# Substitutions in a minibinder against a bacterial ArsR-type protein

Target, a bacterial HTH arsR-type domain-containing protein: MSTPQPEEIQQVTQMFKMLSDPTRLKILLSLQEGERNVTSIAGEVHMEQSAVSHQLKLLKDNRIIKSERQGKTILYSLDDKHVVDILQKTFEHIHHR

Starting design, an 89-residue minibinder: SDEELLRELKLAAGDILPRFFFYFDKVEEGEATEEGEREVRELVEWAEEVAREARGERREIARSLARHYRELLRLYRAARRLQRRRQGQ

Here is the predicted structure of the unmutated complex.
Amino acid sequence: MSTPQPEEIQQVTQMFKMLSDPTRLKILLSLQEGERNVTSIAGEVHMEQSAVSHQLKLLKDNRIIKSERQGKTILYSLDDKHVVDILQKTFEHIHHR
Amino acid sequence: SDEELLRELKLAAGDILPRFFFYFDKVEEGEATEEGEREVRELVEWAEEVAREARGERREIARSLARHYRELLRLYRAARRLQRRRQGQ
């Protein structure tokens, strides 16, 4: 039936590894508010800009977020609504108990 | 205005790593283009113009940006040449 392929299991596992880090989760929550540049994200999560930049690179490599050039600035946003849905459902679960 | 330019320079300086990652992601995806190269060249030209004309902190930030953008341009051009050779061009 709908048995996942081995590569799909690996992809799902990697996605959850990306989401399981508190620092990356805070960055993703910042992006739920809308598109952000690294300076804005770093301020919101109280981290150094270079550290945030490396986390954003990791998240983008794993297709959790995307980036777009806007003039002299790079803007980051969540890549697809399924990641948004997962985050929302997880917080809903915690709040409902 | 001088205050607005300083703000713009500081924002651009914060985006150095994101800028590098953006263009090298394009290279890894096989999507490095002449348009991308032109975009980086324009950043070099902007930063160099500001560095020539500004003073103080604005000048220092602009000089740093120019150095980083020139390195990005050099690396991007080299990567594009390798990409074209792999693609038989």

The site had a helical side, including target Val38, Thr39 and the stretch from Gln49 to Asp61, and a hairpin side, where two strands and their connecting loop ran from Ser67 to Tyr76. It combined nonpolar residues such as Val38 and Ile74 with the positive charges of Lys57, Lys60, Arg69 and Lys72. The binder's first helix lay across both sides, while its second helix reached the hairpin.

All structures and binding effects described here were computed, not measured. Each candidate was made from the best design so far, the incumbent, and compared with it.

## 1. P18L + R19E + W46K

The candidate P18L + R19E + W46K ranked far worse than the starting design. Binder Pro18 had nestled among target Val38, Ser53, Ile74 and Tyr76. Binder Arg19 had hydrogen-bonded to the target backbone at Gly71 and Lys72, and binder Trp46 had rested against that lysine. With all three replaced, no reliable binding arrangement emerged, and the loss could not be assigned to any one substitution.

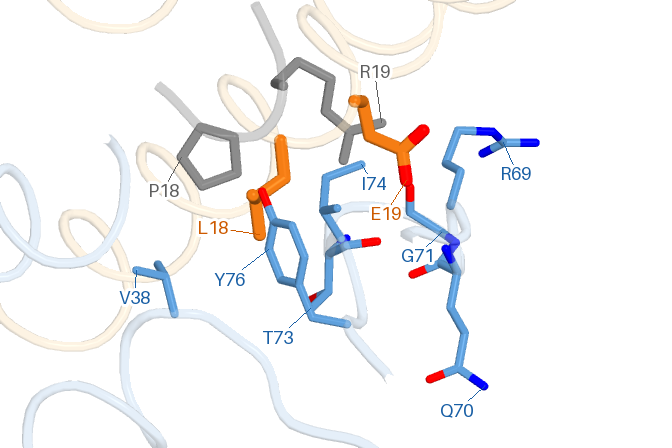
P18L and R19E laid onto the earlier pose, with old side chains in gray, new ones in orange, and target residues including Val38, Arg69 and Ile74 in blue. Only one of the repeated predictions is pictured each time, with dashes for its possible hydrogen bonds; the text goes by what most predictions agree on, which may be fewer bonds.

## 2. L43I

L43I was predicted to weaken binding greatly. Leu43, on the binder's second helix, had only grazed target Lys72, yet the isoleucine version could not be placed with confidence. Isoleucine branches next to the backbone and may have disturbed helix packing, but so slight a contact did not explain so large a loss.

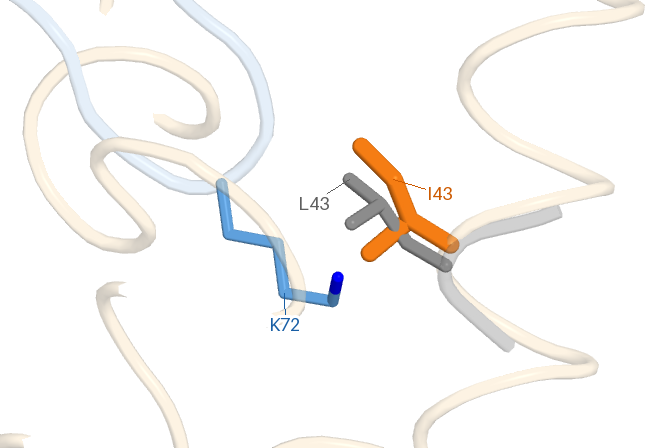
L43I superimposed on the earlier pose, beside target Lys72.

## 3. D25L

A large drop in affinity was expected from D25L. Binder Asp25, on the first helix, had formed salt bridges with target Lys57 and Lys60, despite lying near the target's negative Asp61. Leucine cannot pair with either lysine, and the complex became uncertain. The salt bridges probably outweighed the nearby repulsion.

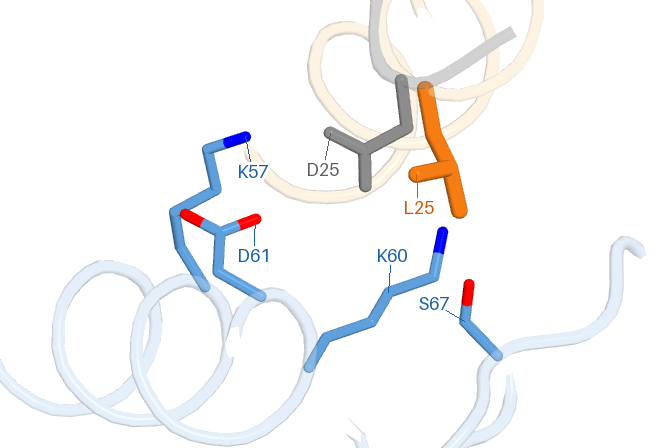
D25L laid onto the earlier pose, with target Lys57, Lys60, Asp61 and Ser67.

## 4. D25N

D25N ranked far worse, again without a dependable pose. Asparagine keeps roughly the size and shape of aspartate and can still hydrogen-bond, but it has no charge. Together with the leucine result, this suggested that target Lys57 and Lys60 needed a negative partner at binder position 25, and that polarity alone was insufficient.

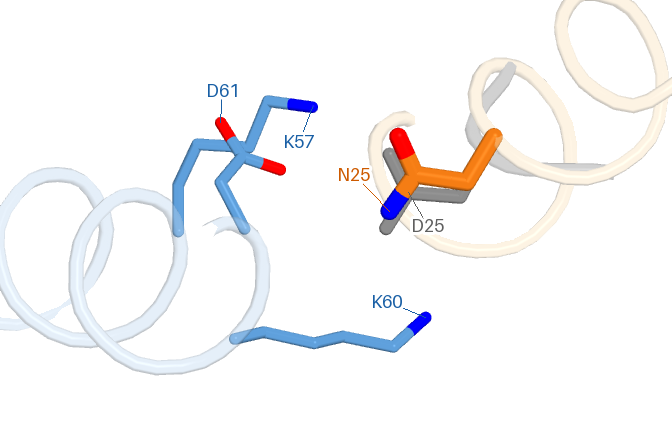
D25N overlaid on the earlier pose, near target Lys57, Lys60 and Asp61.

## 5. G14K

G14K was predicted to impair binding severely. Binder Gly14, on the first helix, had sat just within reach of target Val38, Thr39 and Gln49. A long, charged side chain may have been hard to accommodate at this close approach, although the lysine candidate gave no trustworthy structure in which to check.

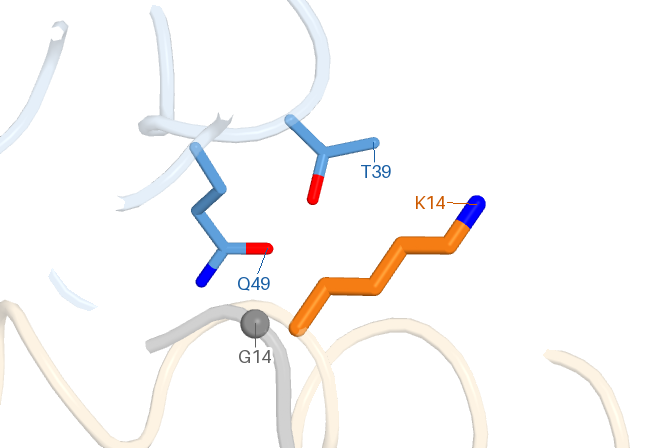
G14K with target Thr39 and Gln49.

## 6. L82A

L82A ranked better and became the incumbent. Position 82 lay on the binder's third helix, where neither leucine nor alanine made lasting contact with the target. Alanine favors helices, so an indirect effect on the binder's fold was possible, but the contacts offered no explanation.

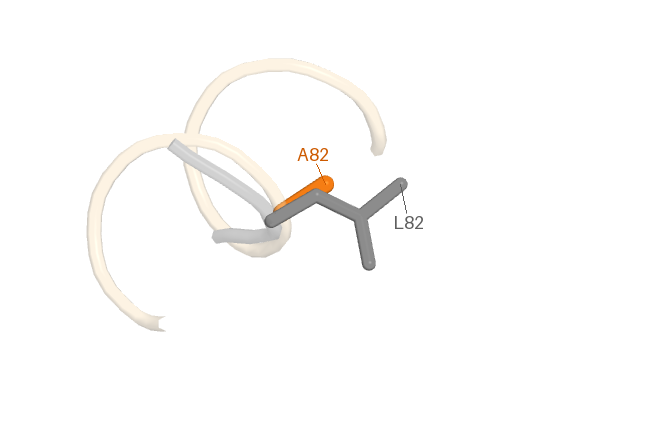
L82A, with no target residue close enough to be drawn.

## 7. R19Q

R19Q was expected to enhance affinity and was carried forward with L82A. Binder Arg19 had held its positive charge close to target Arg69. Glutamine kept the hydrogen bond to the backbone of target Lys72 and the packing against Ile74, while giving up the bond to Gly71 and the packing against Lys72. Relief of charge repulsion plausibly more than paid for those losses.

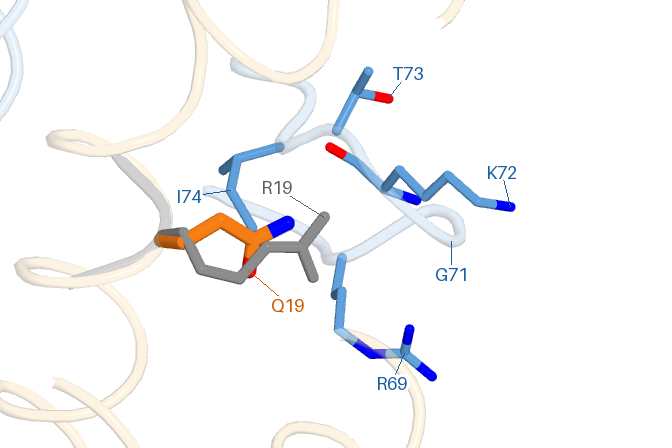
R19Q beside target Arg69, Gly71, Lys72, Thr73 and Ile74.

## 8. D15N + Q19I + F24M

Together, D15N + Q19I + F24M were predicted to strengthen binding, and all three joined L82A in the new incumbent. Binder Asn15 stayed against target Thr73 but hydrogen-bonded to Thr39, whereas aspartate had bonded to the Ile74 backbone. Binder Ile19 lost glutamine's hydrogen bond and packed against target Arg69 and Lys72 as well as Ile74. The hydrocarbon stems of arginine and lysine can make good partners for such a nonpolar side chain. Binder position 24 had no stable target contact before or after.

Elsewhere, binder Leu11 gained contact with target Thr73, and binder Ala12 met target Lys72 as binder Leu43 left it. Binder Glu39 exchanged its salt bridge and packing with target Arg69 for a backbone hydrogen bond. No single substitution could be credited with the gain.

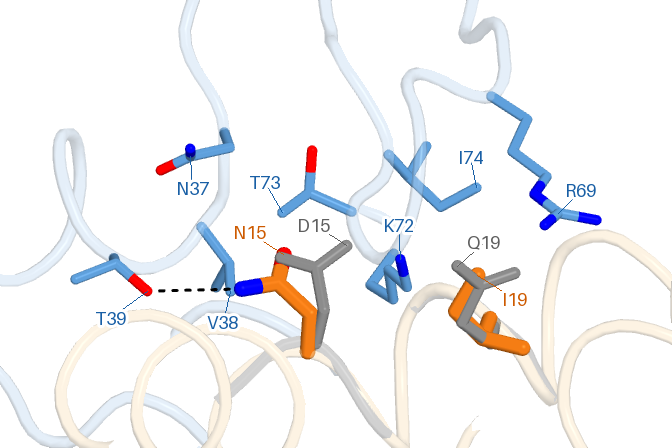
D15N and Q19I among target residues including Thr39, Arg69, Lys72, Thr73 and Ile74.

## 9. N15G + L17V + E28L

N15G + L17V + E28L ranked worse and was set aside. Binder Gly15 lost the hydrogen bond to target Thr39 and the contact with Thr73, merely brushing Val38. Binder Val17, shorter than leucine, still reached target Ser53 but no longer Ser50. Binder Leu28 lost glutamate's faint contact with target Lys57. Although binder Leu43 regained target Lys72, thinner contact along the first helix was a likely cause, perhaps compounded by glycine's poor support for helices.

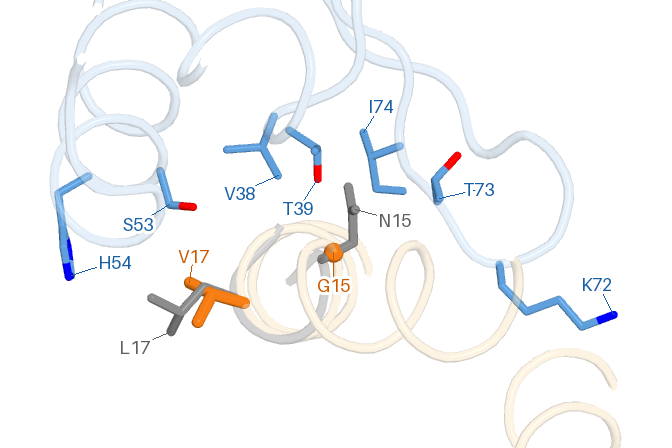
N15G and L17V with target residues including Val38, Thr39, Ser53 and Thr73.

## 10. E8Q

E8Q left predicted binding about the same, so the incumbent stayed. Binder Glu8 had formed a salt bridge with target Lys72, whereas glutamine found no steady partner. Unlike the charge at binder position 25, this one appeared dispensable, showing that salt bridges in one interface can differ greatly in value.

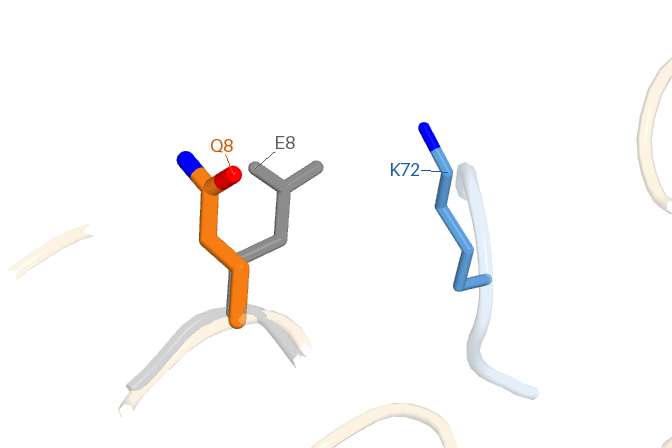
E8Q with target Lys72.

## 11. L43F

L43F ranked about level with the incumbent and was not kept. Binder Leu43 had rested on target Arg69, and the larger ring extended to Gly71 and Lys72 too. Meanwhile, binder Glu39 traded its backbone hydrogen bond with target Arg69 for a salt bridge, and binder Leu11 lost target Thr39. The gains and losses may have cancelled out.

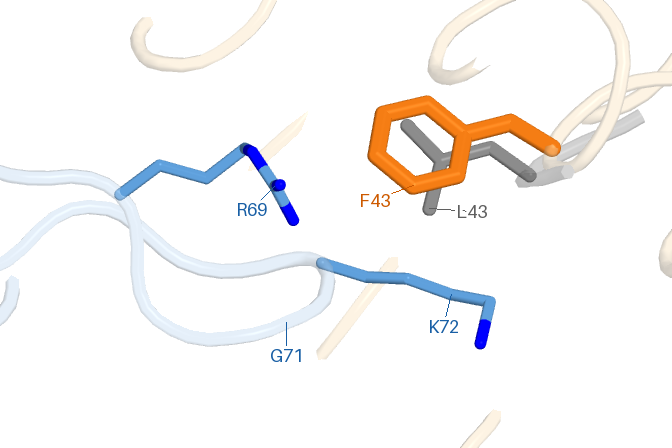
L43F beside target Arg69, Gly71 and Lys72.

## 12. L11P

Expected affinity hardly moved with L11P, which was not adopted. Binder Leu11 had lain against target Thr39 and Thr73, while proline only skimmed Lys72 and Thr73. Binder Asn15 switched its hydrogen bond from target Thr39 to the Ile74 backbone, and binder Glu39 lost its bond to target Arg69. Proline often disrupts helices, so its tolerance here was notable and suggested that the leucine contributed little.

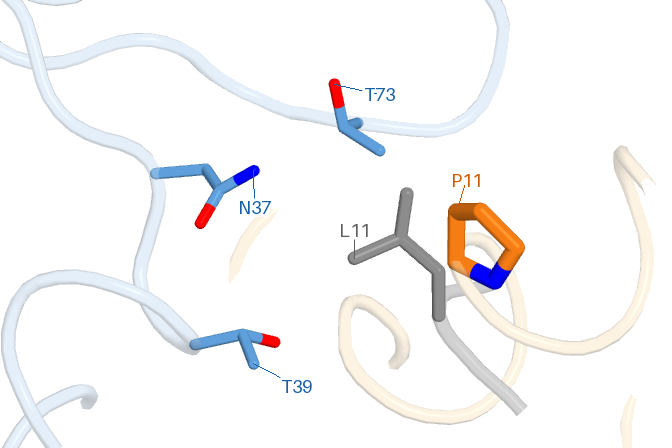
L11P near target Asn37, Thr39 and Thr73.

## 13. N15Q

N15Q made no clear difference to predicted binding, and the incumbent remained. Glutamine carries the same amide as asparagine on a longer arm, and it preserved both the hydrogen bond to target Thr39 and the contact with Thr73. Binder Ala12 lost target Lys72, and binder Ile19 lost target Arg69 and Lys72, suggesting that these contacts were not essential.

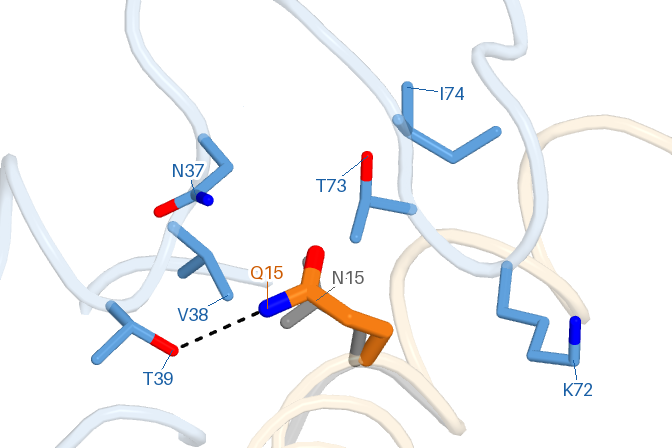
N15Q with target residues including Thr39, Lys72, Thr73 and Ile74.

## 14. W46F

W46F ranked about the same and was not carried forward. On the binder's second helix, phenylalanine leaned against target Lys72 just as tryptophan had. The smaller aromatic ring was apparently enough for this contact.

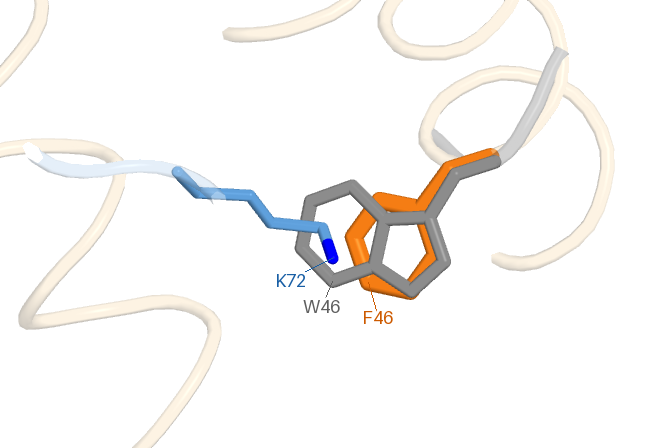
W46F beside target Lys72.

## 15. L11E + P18L + E35A

The combination L11E + P18L + E35A was expected to reduce affinity and was dropped. Binder Glu11 kept target Thr73 but lost Thr39, and binder position 35 had no lasting contact in either form. Binder Leu18 touched the same target residues as proline: Val38, Ser53, Ile74 and Tyr76.

Nearby, however, binder Leu17 lost target Ser50 and binder Phe21 lost target Ser53. Binder Gly14 gained a backbone hydrogen bond to target Gln49, while binder Asn15 moved its bond from target Thr39 to the Ile74 backbone. The bulkier leucine may have shifted the helix, though its effect was not isolated.

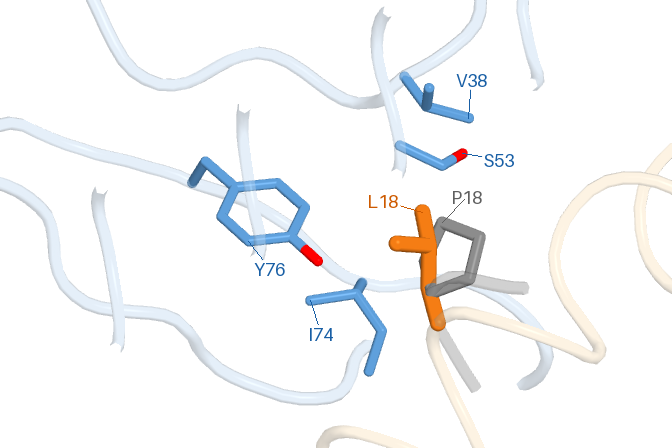
P18L among target Val38, Ser53, Ile74 and Tyr76.

## 16. G14H + I19S + L43E

G14H + I19S + L43E was predicted to impair binding greatly. Binder His14 packed against and hydrogen-bonded to target Gln49, which glycine had scarcely reached. Binder Glu43 replaced leucine's packing with salt bridges to target Arg69 and Lys72, and binder Glu39 swapped its backbone bond to that arginine for packing and a salt bridge.

Against these additions, binder Ser19 lost isoleucine's packing on the hairpin, retaining only a glancing contact with target Ile74. Binder Leu11 and Asn15 both left target Thr39, the asparagine bonding to the target's Ile74 backbone instead. New polar contacts seemingly could not replace the lost packing, but any of the substitutions might have been responsible.

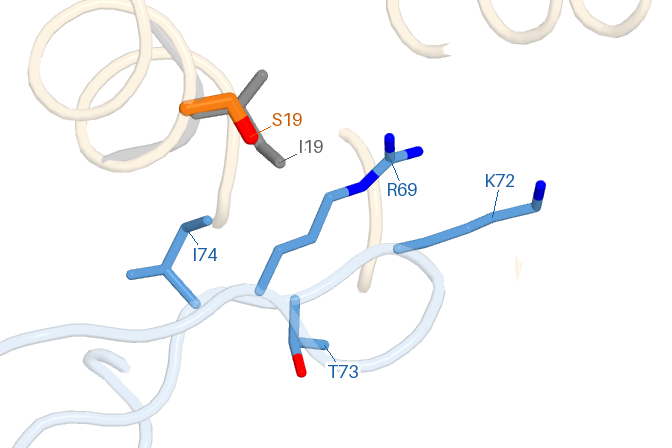
I19S with target Arg69, Lys72, Thr73 and Ile74.

## 17. E39D

With E39D, the ranking was essentially unchanged and the incumbent stood. Binder Glu39 had made a backbone hydrogen bond with target Arg69, a residue the shorter aspartate hardly reached. That bond therefore seemed to add little.

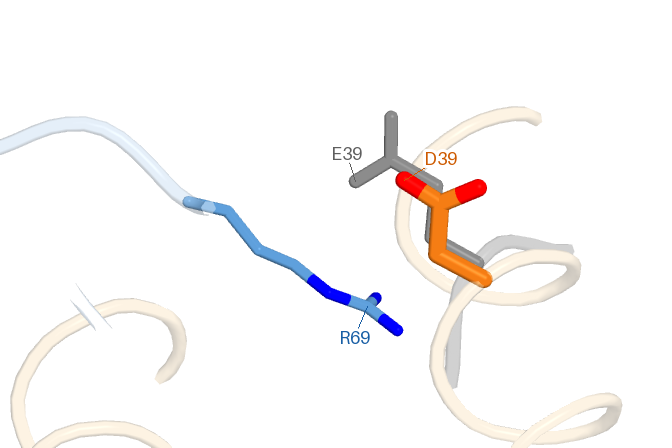
E39D beside target Arg69.

## 18. E8Q + L11F + P18R

E8Q + L11F + P18R ranked far worse and yielded no convincing complex. Losing the salt bridge from binder Glu8 to target Lys72 had been harmless alone, and binder position 11, beside target Thr39 and Thr73, had tolerated proline. Suspicion thus fell on binder Arg18, a long, charged residue replacing a compact one against target Val38, Ile74 and Tyr76. A contribution from binder Phe11 could not be excluded.

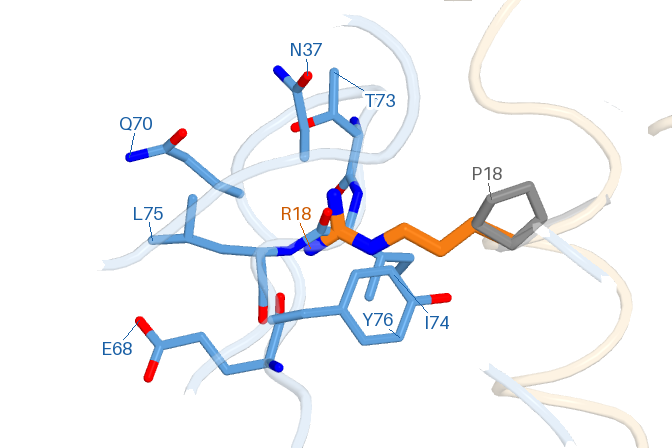
P18R laid onto the earlier pose, with target residues including Asn37, Thr73, Ile74 and Tyr76.

## What the target wants from a binder

Candidate 8 was the best design overall and ranked far better than the start. Relative to the starting sequence, it carried D15N + R19I + F24M + L82A, and its interface was predicted with confidence.

Final design: SDEELLRELKLAAGNILPIFFFYMDKVEEGEATEEGEREVRELVEWAEEVAREARGERREIARSLARHYRELLRLYRAARRAQRRRQGQ

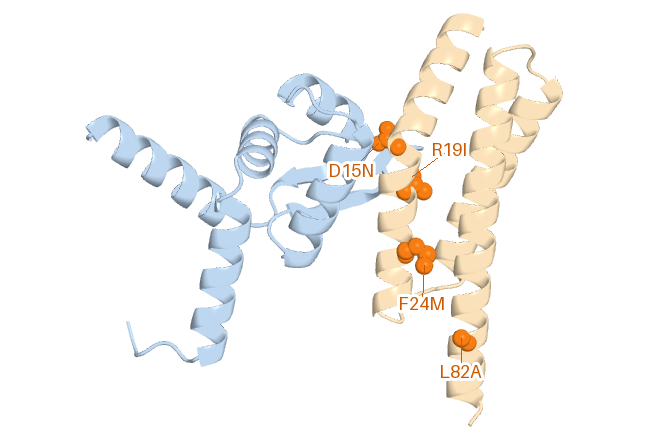
The whole final complex, with the target in pale blue, the binder in pale orange and side chains that differ from the start as orange spheres.

The binder's first helix carried most of the modelled interface. Binder Leu17 and Phe21 lay against the target helix around Ser53, Pro18 spanned the two sides of the site, and Ile19, Phe22 and Tyr23 covered the hairpin, with the tyrosine hydrogen-bonding to target Arg69. These three aromatic residues were never substituted, so their value was inferred from contacts alone.

The predictions favored a negative charge at binder position 25, facing target Lys57 and Lys60, and an uncharged side chain at position 19 large enough to pack on target Ile74. They also favored alanine at position 82, for reasons the contacts did not reveal. More tentatively, since the evidence came largely from combined substitutions, they favored glycine at 14, an amide at 15 and compact proline at 18. Binder positions 8, 11, 39 and 46 each tolerated a substitution without gain, while position 43 accepted leucine or phenylalanine but fared very poorly with isoleucine in the starting design.

The predictions argued against neutralizing binder Asp25, adding bulk at 14 or 18, and placing a charged or very small residue at 19.